# Nanobody mutants against the ribonuclease P protein component of Campylobacterota

Target, the ribonuclease P protein component (possibly one domain of it): MSGIKGDQIDEVYRKGRKFRSPYFTLFYLPHREGLHVSPVVSKKIAKKAVVRNLIKRRLRHLGRLYFSDGKIVVVAKRDLSGVEFQKLEEEFKKIVTKID

Starting nanobody, numbered sequentially along the chain: QVQLVESGGGLVQAGGSLRLSCAASGSSISGSYMGWYRQAPGKQRELVATIFAINVTDYADSVKGRFTISRDNAKNTVYLQMNSLKPEDTAVYYCRHRLVRNYGVYSYWGQGTQVTVSS

Structure prediction before any mutation:
């Protein structure tokens, strides 16, 4: 079974620390044994599946660049396909710096 | 028990160089968020340099181009190479190691090493 189960995502929403940015909301739950990144992009944010998958790939990549471990849910606030990667990257850096 | 020991500070003339070391024990620094901070008398502690999970680094504007953060996983040590030092760089420098556990996120700090830059 690939990916994170729905109850694990719900745990991160409820117990995780919440970080807001102009582009997404990131929930972080400390977890010692690995990095699990779950991007969430609803049909309301992007109607075409190919667009949602592109956004998810970018968000997963950013999670892996900046976090070494933990359970992370990244909820897109809008269609990020037209947003420059560097702008999203700056927001991830800010969040990682604030953790603790 | 996680411990961080900074070394390499001292007195140096403006324009000179120093290399700070932060030796960690009790926890691996591999893949960890590590940072160097500094605190001048009467000022708040400020972030100087950061190294993130996969060799991504970031610097305060005041030190960009002059300071370089790096790590040696085999020695479990983080470094701060400080070049072209200015009197404004005078401060106590602290190393920070952020450790993620199932119970939370913990930061560990060294006791600091003094850097004094004279004219």
């Amino acid at each position: 079974m690939s990916g994170i189960k729905g109850d694990q995502i719900d745990e991160v929403y409820r117990k995780g620390r919440k970080f807001r940015s102009p582009y997404f909301t990131l929930f972080y739950l400390p977890h010692r044994e690995g990095l699990h990144v779950s991007p969430v992009v609803s049909k309301k944010i992007a109607k075409k599946a190919v667009v949602r998958n592109l956004i998810k790939r970018r968000l997963r990549h950013l999670g892996r660049l900046y976090f070494s471990d933990g359970k992370i849910v990244v909820v897109a606030k809008r269609d990020l396909s037209g947003v420059e990667f560097q702008k999203l990257e700056e927001e991830f850096k800010k969040i990682v710096t604030k953790i603790d | 028990q996680v411990q961080l020991v900074e070394s390499g500070g001292g007195l140096v003339q403006a324009g000179g160089s120093l290399r700070l070391s932060c030796a960690a024990s009790g926890s691996s620094i591999s893949g960890s968020y590590m940072g160097w901070y500094r605190q001048a008398p009467g000022k708040q502690r400020e972030l100087v340099a950061t190294i993130f999970a996969i060799n991504v680094t970031d610097y305060a504007d005041s030190v960009k181009g002059r300071f370089t953060i790096s790590r040696d996983n085999a020695k479990n040590t983080v470094y701060l190479q400080m070049n072209s030092l200015k009197p404004e760089d005078t401060a106590v420098y602290y190393c920070r190691h952020r450790l993620v556990r199932n119970y939370g996120v913990y930061s560990y700090w060294g006791q600091g090493t003094q850097v004094t830059v004279s004219s």

All structures and changes in binding are predictions, not measurements.

## 1. Val100 to Ile

Mutating nanobody Val100 to Ile in CDR3 has a negative predicted effect, so the starting design remains the incumbent. Valine rests against target Pro30 and Asp69. The extra methyl group may crowd this site, but the mutant cannot be placed reliably enough to tell.

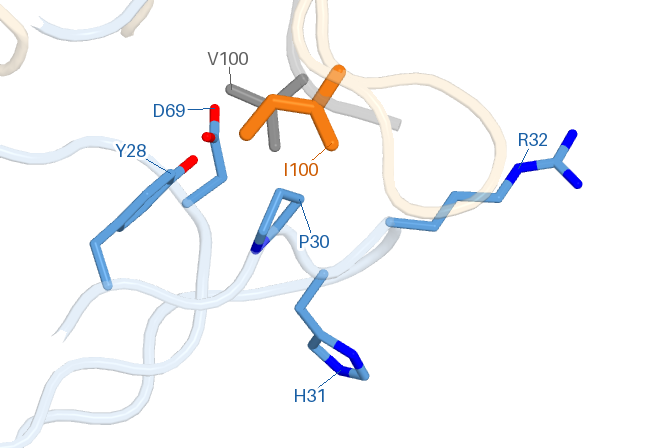
Nanobody Val100 (gray) to Ile (orange), with target Tyr28, Pro30, His31, Arg32 and Asp69 in blue. These views use one predicted model apiece and draw its polar contacts as dashes; some don't hold up in repeat predictions, and the text doesn't count them.

## 2. Asn102 to Trp

The CDR3 mutant Asn102 to Trp ranks lower and is dropped. Asparagine hydrogen-bonds to the backbone of target Arg32, whereas tryptophan yields no dependable binding geometry. This target loop may suit a compact polar partner.

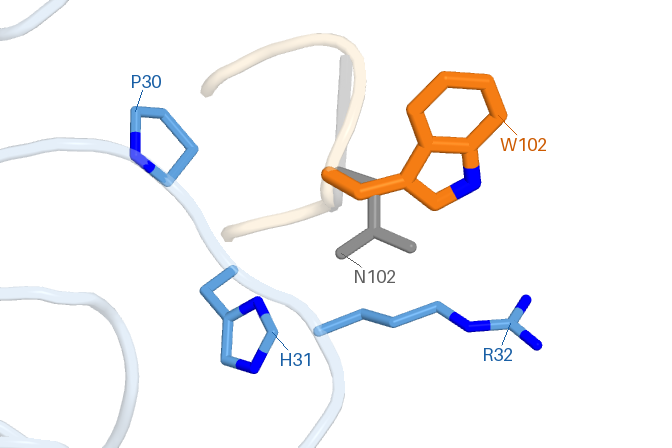
Asn102 to Trp, with target Pro30, His31 and Arg32.

## 3. Arg96 to Lys

Arg96 to Lys in CDR3 is computed to be highly favorable and becomes the incumbent. Lysine keeps the salt bridge to target Asp100 but loses the hydrogen bond to the backbone of target Ile99. Nanobody Arg98 also trades contacts with target Val96 and Ile99 for its own salt bridge to Asp100. The smaller lysine may let both cations share that carboxylate.

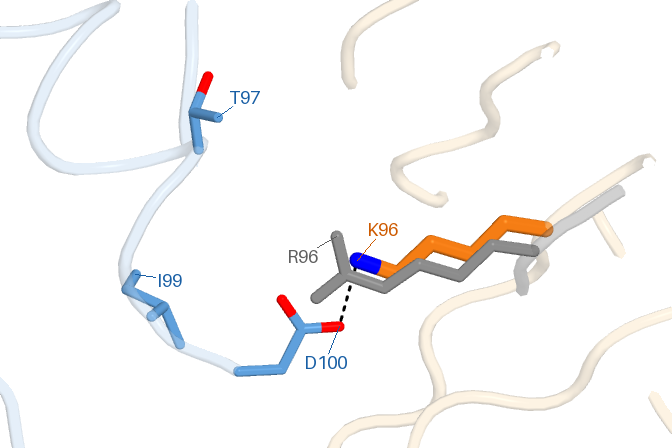
Arg96 to Lys, with target Thr97, Ile99 and Asp100.

## 4. Ile54 to Arg

In CDR2, Ile54 to Arg is expected to help and is carried forward. Arginine preserves the packing against target Leu65, and their backbones now hydrogen-bond, while nanobody Ala53 regains contact with target Phe67. With no new salt bridge, the benefit may lie in how the loop settles.

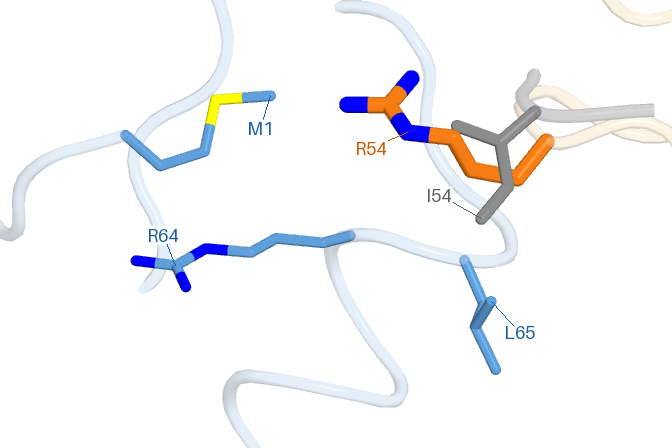
Ile54 to Arg, with target Met1, Arg64 and Leu65.

## 5. Arg98 to Trp

Arg98 to Trp in CDR3 ranks far lower and is not kept. Arginine hydrogen-bonds to the backbone of target Val96, lies against target Ile99 and pairs with target Asp100. The mutant has no reliable pose, but an indole cannot supply that charge and may fit poorly among the present neighbors.

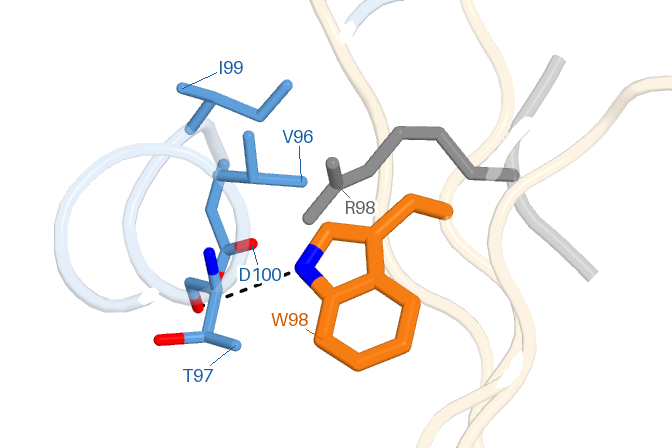
Arg98 to Trp, with target Val96, Thr97, Ile99 and Asp100.

## 6. Arg54 to Trp

The predicted effect of Arg54 to Trp is strongly negative, and arginine stays. Tryptophan still meets target Leu65, but a hydrogen bond to the backbone of target Arg64 replaces the one to Leu65. Nanobody Ala53 loses target Phe67 and Ser68, suggesting that the bulky ring displaces CDR2.

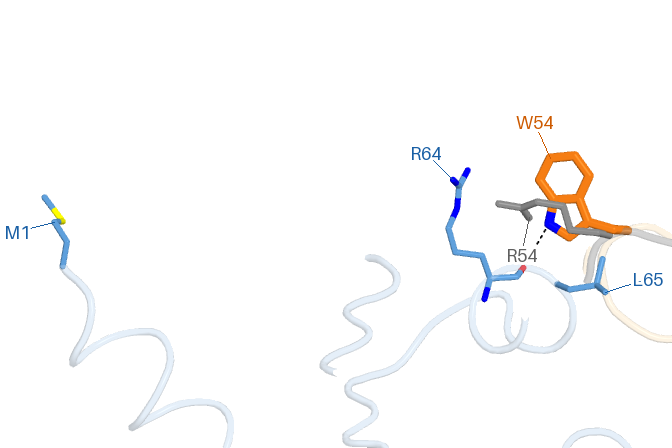
Arg54 to Trp, with target Met1, Arg64 and Leu65.

## 7. Phe52 to His

Phe52 to His in CDR2 is expected to hurt considerably and is rejected. Histidine retains target Tyr66 and Val96 but loses Lys93, and the backbone bond between nanobody Arg54 and target Leu65 disappears. Despite contacts gained elsewhere, a smaller, more polar ring probably covers this hydrophobic patch less well.

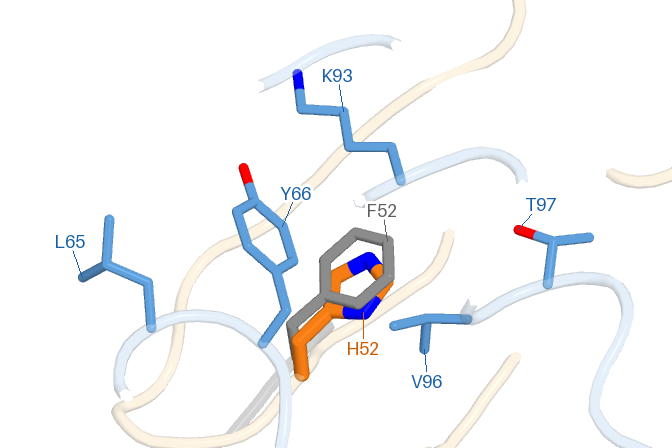
Phe52 to His, with target Tyr66, Lys93 and Val96.

## 8. Tyr33 to Ser

The incumbent stays, as Tyr33 to Ser in CDR1 is computed to be very unfavorable. Tyrosine lies against target Val96 and Thr97, while serine only grazes Val96. The short polar side chain likely leaves this helical surface uncovered.

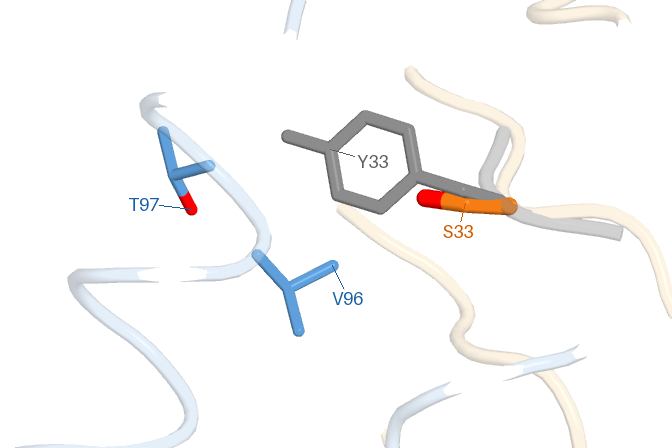
Tyr33 to Ser, with target Val96 and Thr97.

## 9. Lys96 to Arg, Arg101 to Glu, Tyr106 to Val

Combining Lys96 to Arg, Arg101 to Glu and Tyr106 to Val in CDR3 has a negative predicted effect, and none is kept. Glu101 removes a like charge near target Arg32, and position 106 has no consistent contact either way. Arg96 still pairs with target Asp100, but nanobody Arg98 loses that salt bridge and Asn102 loses its hydrogen bond. This fits the earlier preference for lysine, although no mutation is isolated.

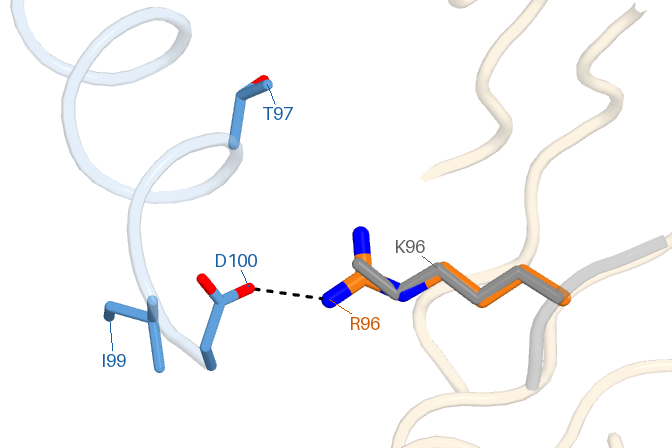
Lys96 to Arg, with target Thr97, Ile99 and Asp100.

## 10. Tyr33 to Gly, Phe52 to Leu, Gly104 to Asp

The mutant carrying Tyr33 to Gly, Phe52 to Leu and Gly104 to Asp ranks far lower and is discarded. Its placement is uncertain. Removing both rings that cover target Val96 is a plausible cause, but the new CDR3 aspartate, replacing a glycine near target Pro30, could also contribute.

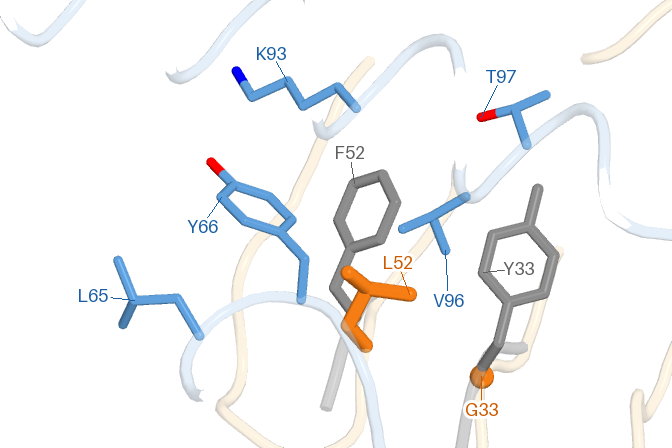
Phe52 to Leu and Tyr33 to Gly laid onto the incumbent's pose, with target Tyr66, Lys93, Val96 and Thr97.

## 11. Arg98 to Asn

Arg98 to Asn is computed to be unfavorable, leaving the incumbent in place. Asparagine merely brushes target Val96 and Ile99. Short and neutral, it replaces neither arginine's hydrogen bond to the target backbone nor its salt bridge to target Asp100.

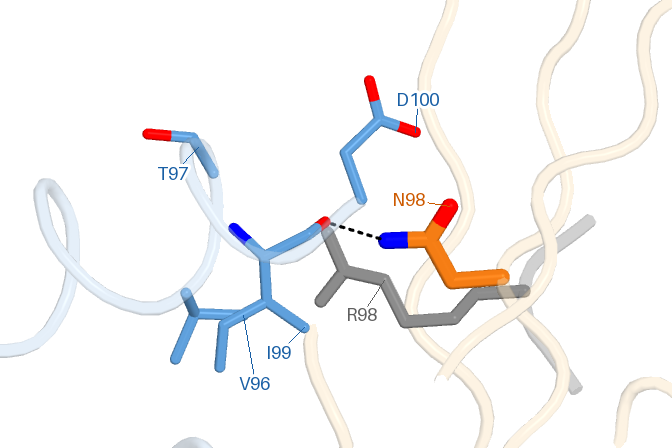
Arg98 to Asn, with target Val96, Ile99 and Asp100.

## 12. Val56 to Tyr

Val56 to Tyr in CDR2 is expected to hurt and is set aside. Tyrosine adds target Leu65 to valine's contact with target Tyr66. However, nanobody Ala53 and Arg98 lose their packing against target Phe67 and Ile99, respectively, so the larger ring may disturb the wider fit.

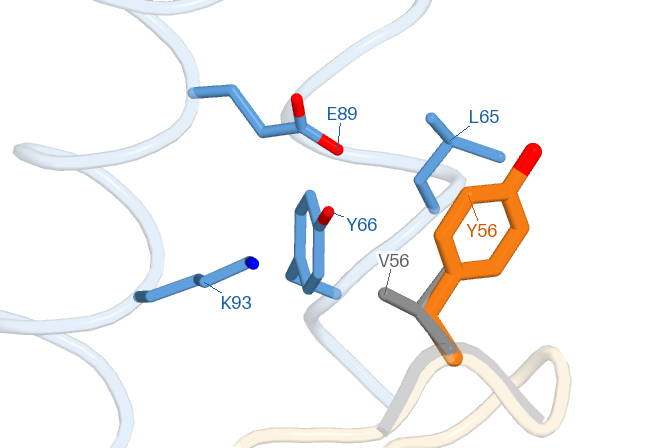
Val56 to Tyr, with target Leu65, Tyr66, Glu89 and Lys93.

## 13. Val56 to Pro, Lys96 to Arg, Gly104 to Asp

Together, Val56 to Pro, Lys96 to Arg and Gly104 to Asp rank lower and are not retained. Proline reaches target Leu65 as well as Tyr66, Arg96 maintains the salt bridge, and Asp104 only skims target Pro30. Nanobody Asn102 loses its hydrogen bond, and Arg98 its packing against target Asp100. The cost cannot be assigned to one mutation.

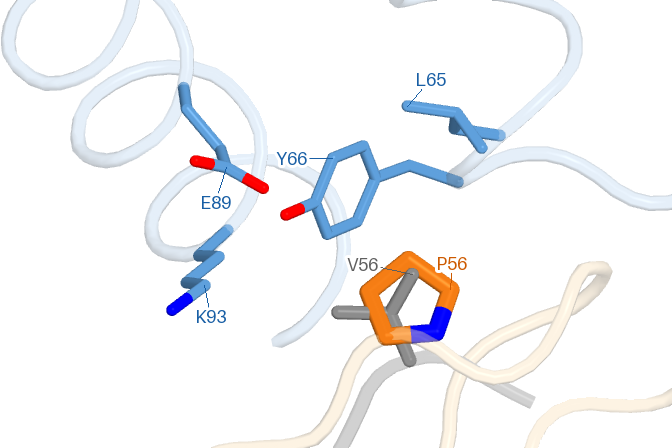
Val56 to Pro, with target Leu65, Tyr66, Glu89 and Lys93.

## 14. Tyr33 to Val, Val56 to Pro, Arg98 to Trp

The joint predicted effect of Tyr33 to Val, Val56 to Pro and Arg98 to Trp is positive, giving a new incumbent. Val33 keeps target Val96 but releases Thr97, and Pro56 spans target Leu65 and Tyr66. Trp98 gives up the salt bridge, packs against target Thr97 and hydrogen-bonds to the backbone of target Ile99. Nanobody Phe52 and framework Leu47 also reach Thr97.

Since Trp98 alone ranks far lower, its value depends on context. Shrinking residue 33 may make room for the indole while preserving hydrophobic cover, although proline's share is unknown.

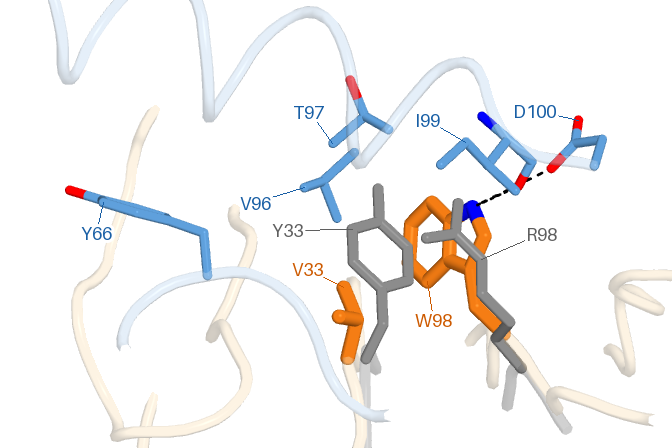
Arg98 to Trp and Tyr33 to Val, with target Val96, Thr97, Ile99 and Asp100.

## 15. Gly31 to Tyr

Gly31 to Tyr in CDR1 ranks higher and is adopted. Both residues make only marginal contact with target Ser68. Nanobody Trp98 exchanges its hydrogen bond to target Ile99 for packing against target Asp100, but the contacts do not clearly explain the gain.

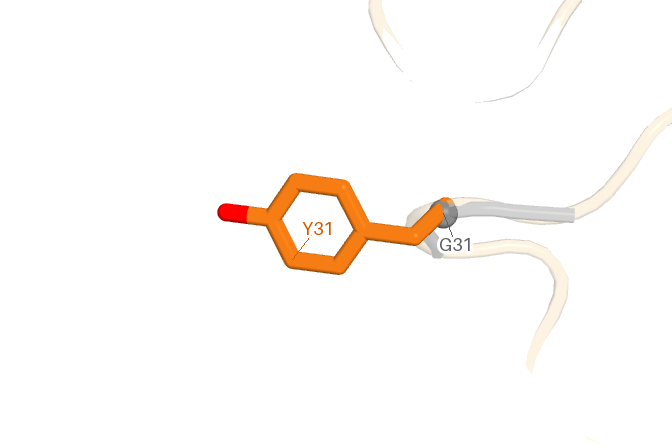
Gly31 to Tyr, with no target residue close enough to be drawn.

## 16. Asn102 to Tyr

Asn102 to Tyr has a negative predicted effect, so asparagine remains. Packing against target Arg32 replaces hydrogen bonds to target His31 and the Arg32 backbone. As with tryptophan here, an aromatic ring seems a poor substitute for the small amide.

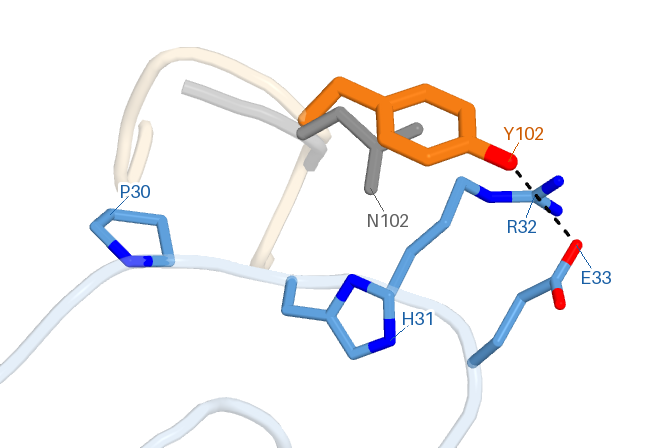
Asn102 to Tyr, with target Pro30, His31, Arg32 and Glu33.

## 17. Gly104 to Pro

Gly104 to Pro is computed to be unfavorable and is dropped. The faint contact with target Pro30 fades, nanobody Val105 loses target Tyr28, and nanobody Trp98 and Ser107 both lose target Asp100. Proline's restricted backbone may reshape CDR3.

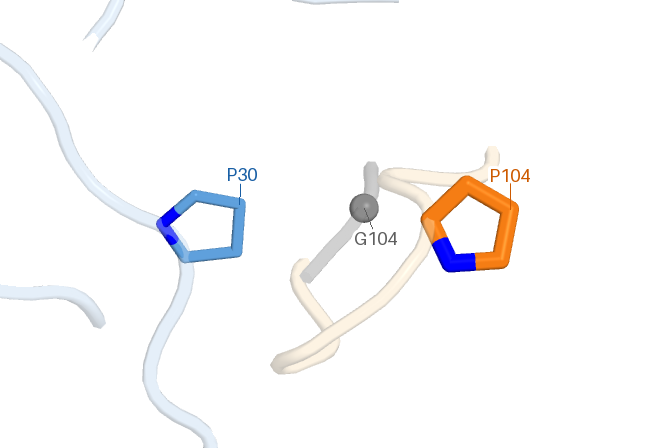
Gly104 to Pro, with target Pro30.

## Final design and target preferences

The best design is mutant 15, which ranks far higher than the start and has a confidently predicted interface. It carries Gly31 to Tyr, Tyr33 to Val, Ile54 to Arg, Val56 to Pro, Arg96 to Lys and Arg98 to Trp.

Final nanobody: QVQLVESGGGLVQAGGSLRLSCAASGSSISYSVMGWYRQAPGKQRELVATIFARNPTDYADSVKGRFTISRDNAKNTVYLQMNSLKPEDTAVYYCKHWLVRNYGVYSYWGQGTQVTVSS

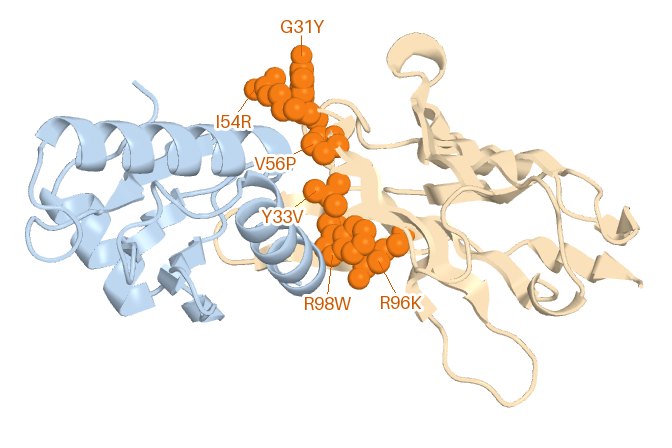
The final complex, with the target pale blue, the nanobody pale orange and the mutated side chains as orange spheres.

The predictions favor hydrophobic cover of the target's helical surface at Leu65, Tyr66, Val96 and Thr97. Nanobody Phe52 is central, supported by Leu47 and by Val33, Pro56 and Trp98 as a set. Arg54 adds packing and a backbone hydrogen bond beside the small Ala53, while Tyr31 is favored for unclear reasons.

Around this patch, the favored design pairs Lys96 and Ser107 with target Asp100, and Asp58 with target Lys93. Target residues Tyr28 to Arg32 are met by the compact hydrophobes Val100 and Val105, the hydrogen-bonding Asn102 and the backbone of Tyr103.

The predictions disfavor large aromatics at nanobody positions 54, 56 and 102, smaller polar residues at 33, 52 and 98, isoleucine at 100, proline at 104, and tryptophan at 98 without its accompanying mutations.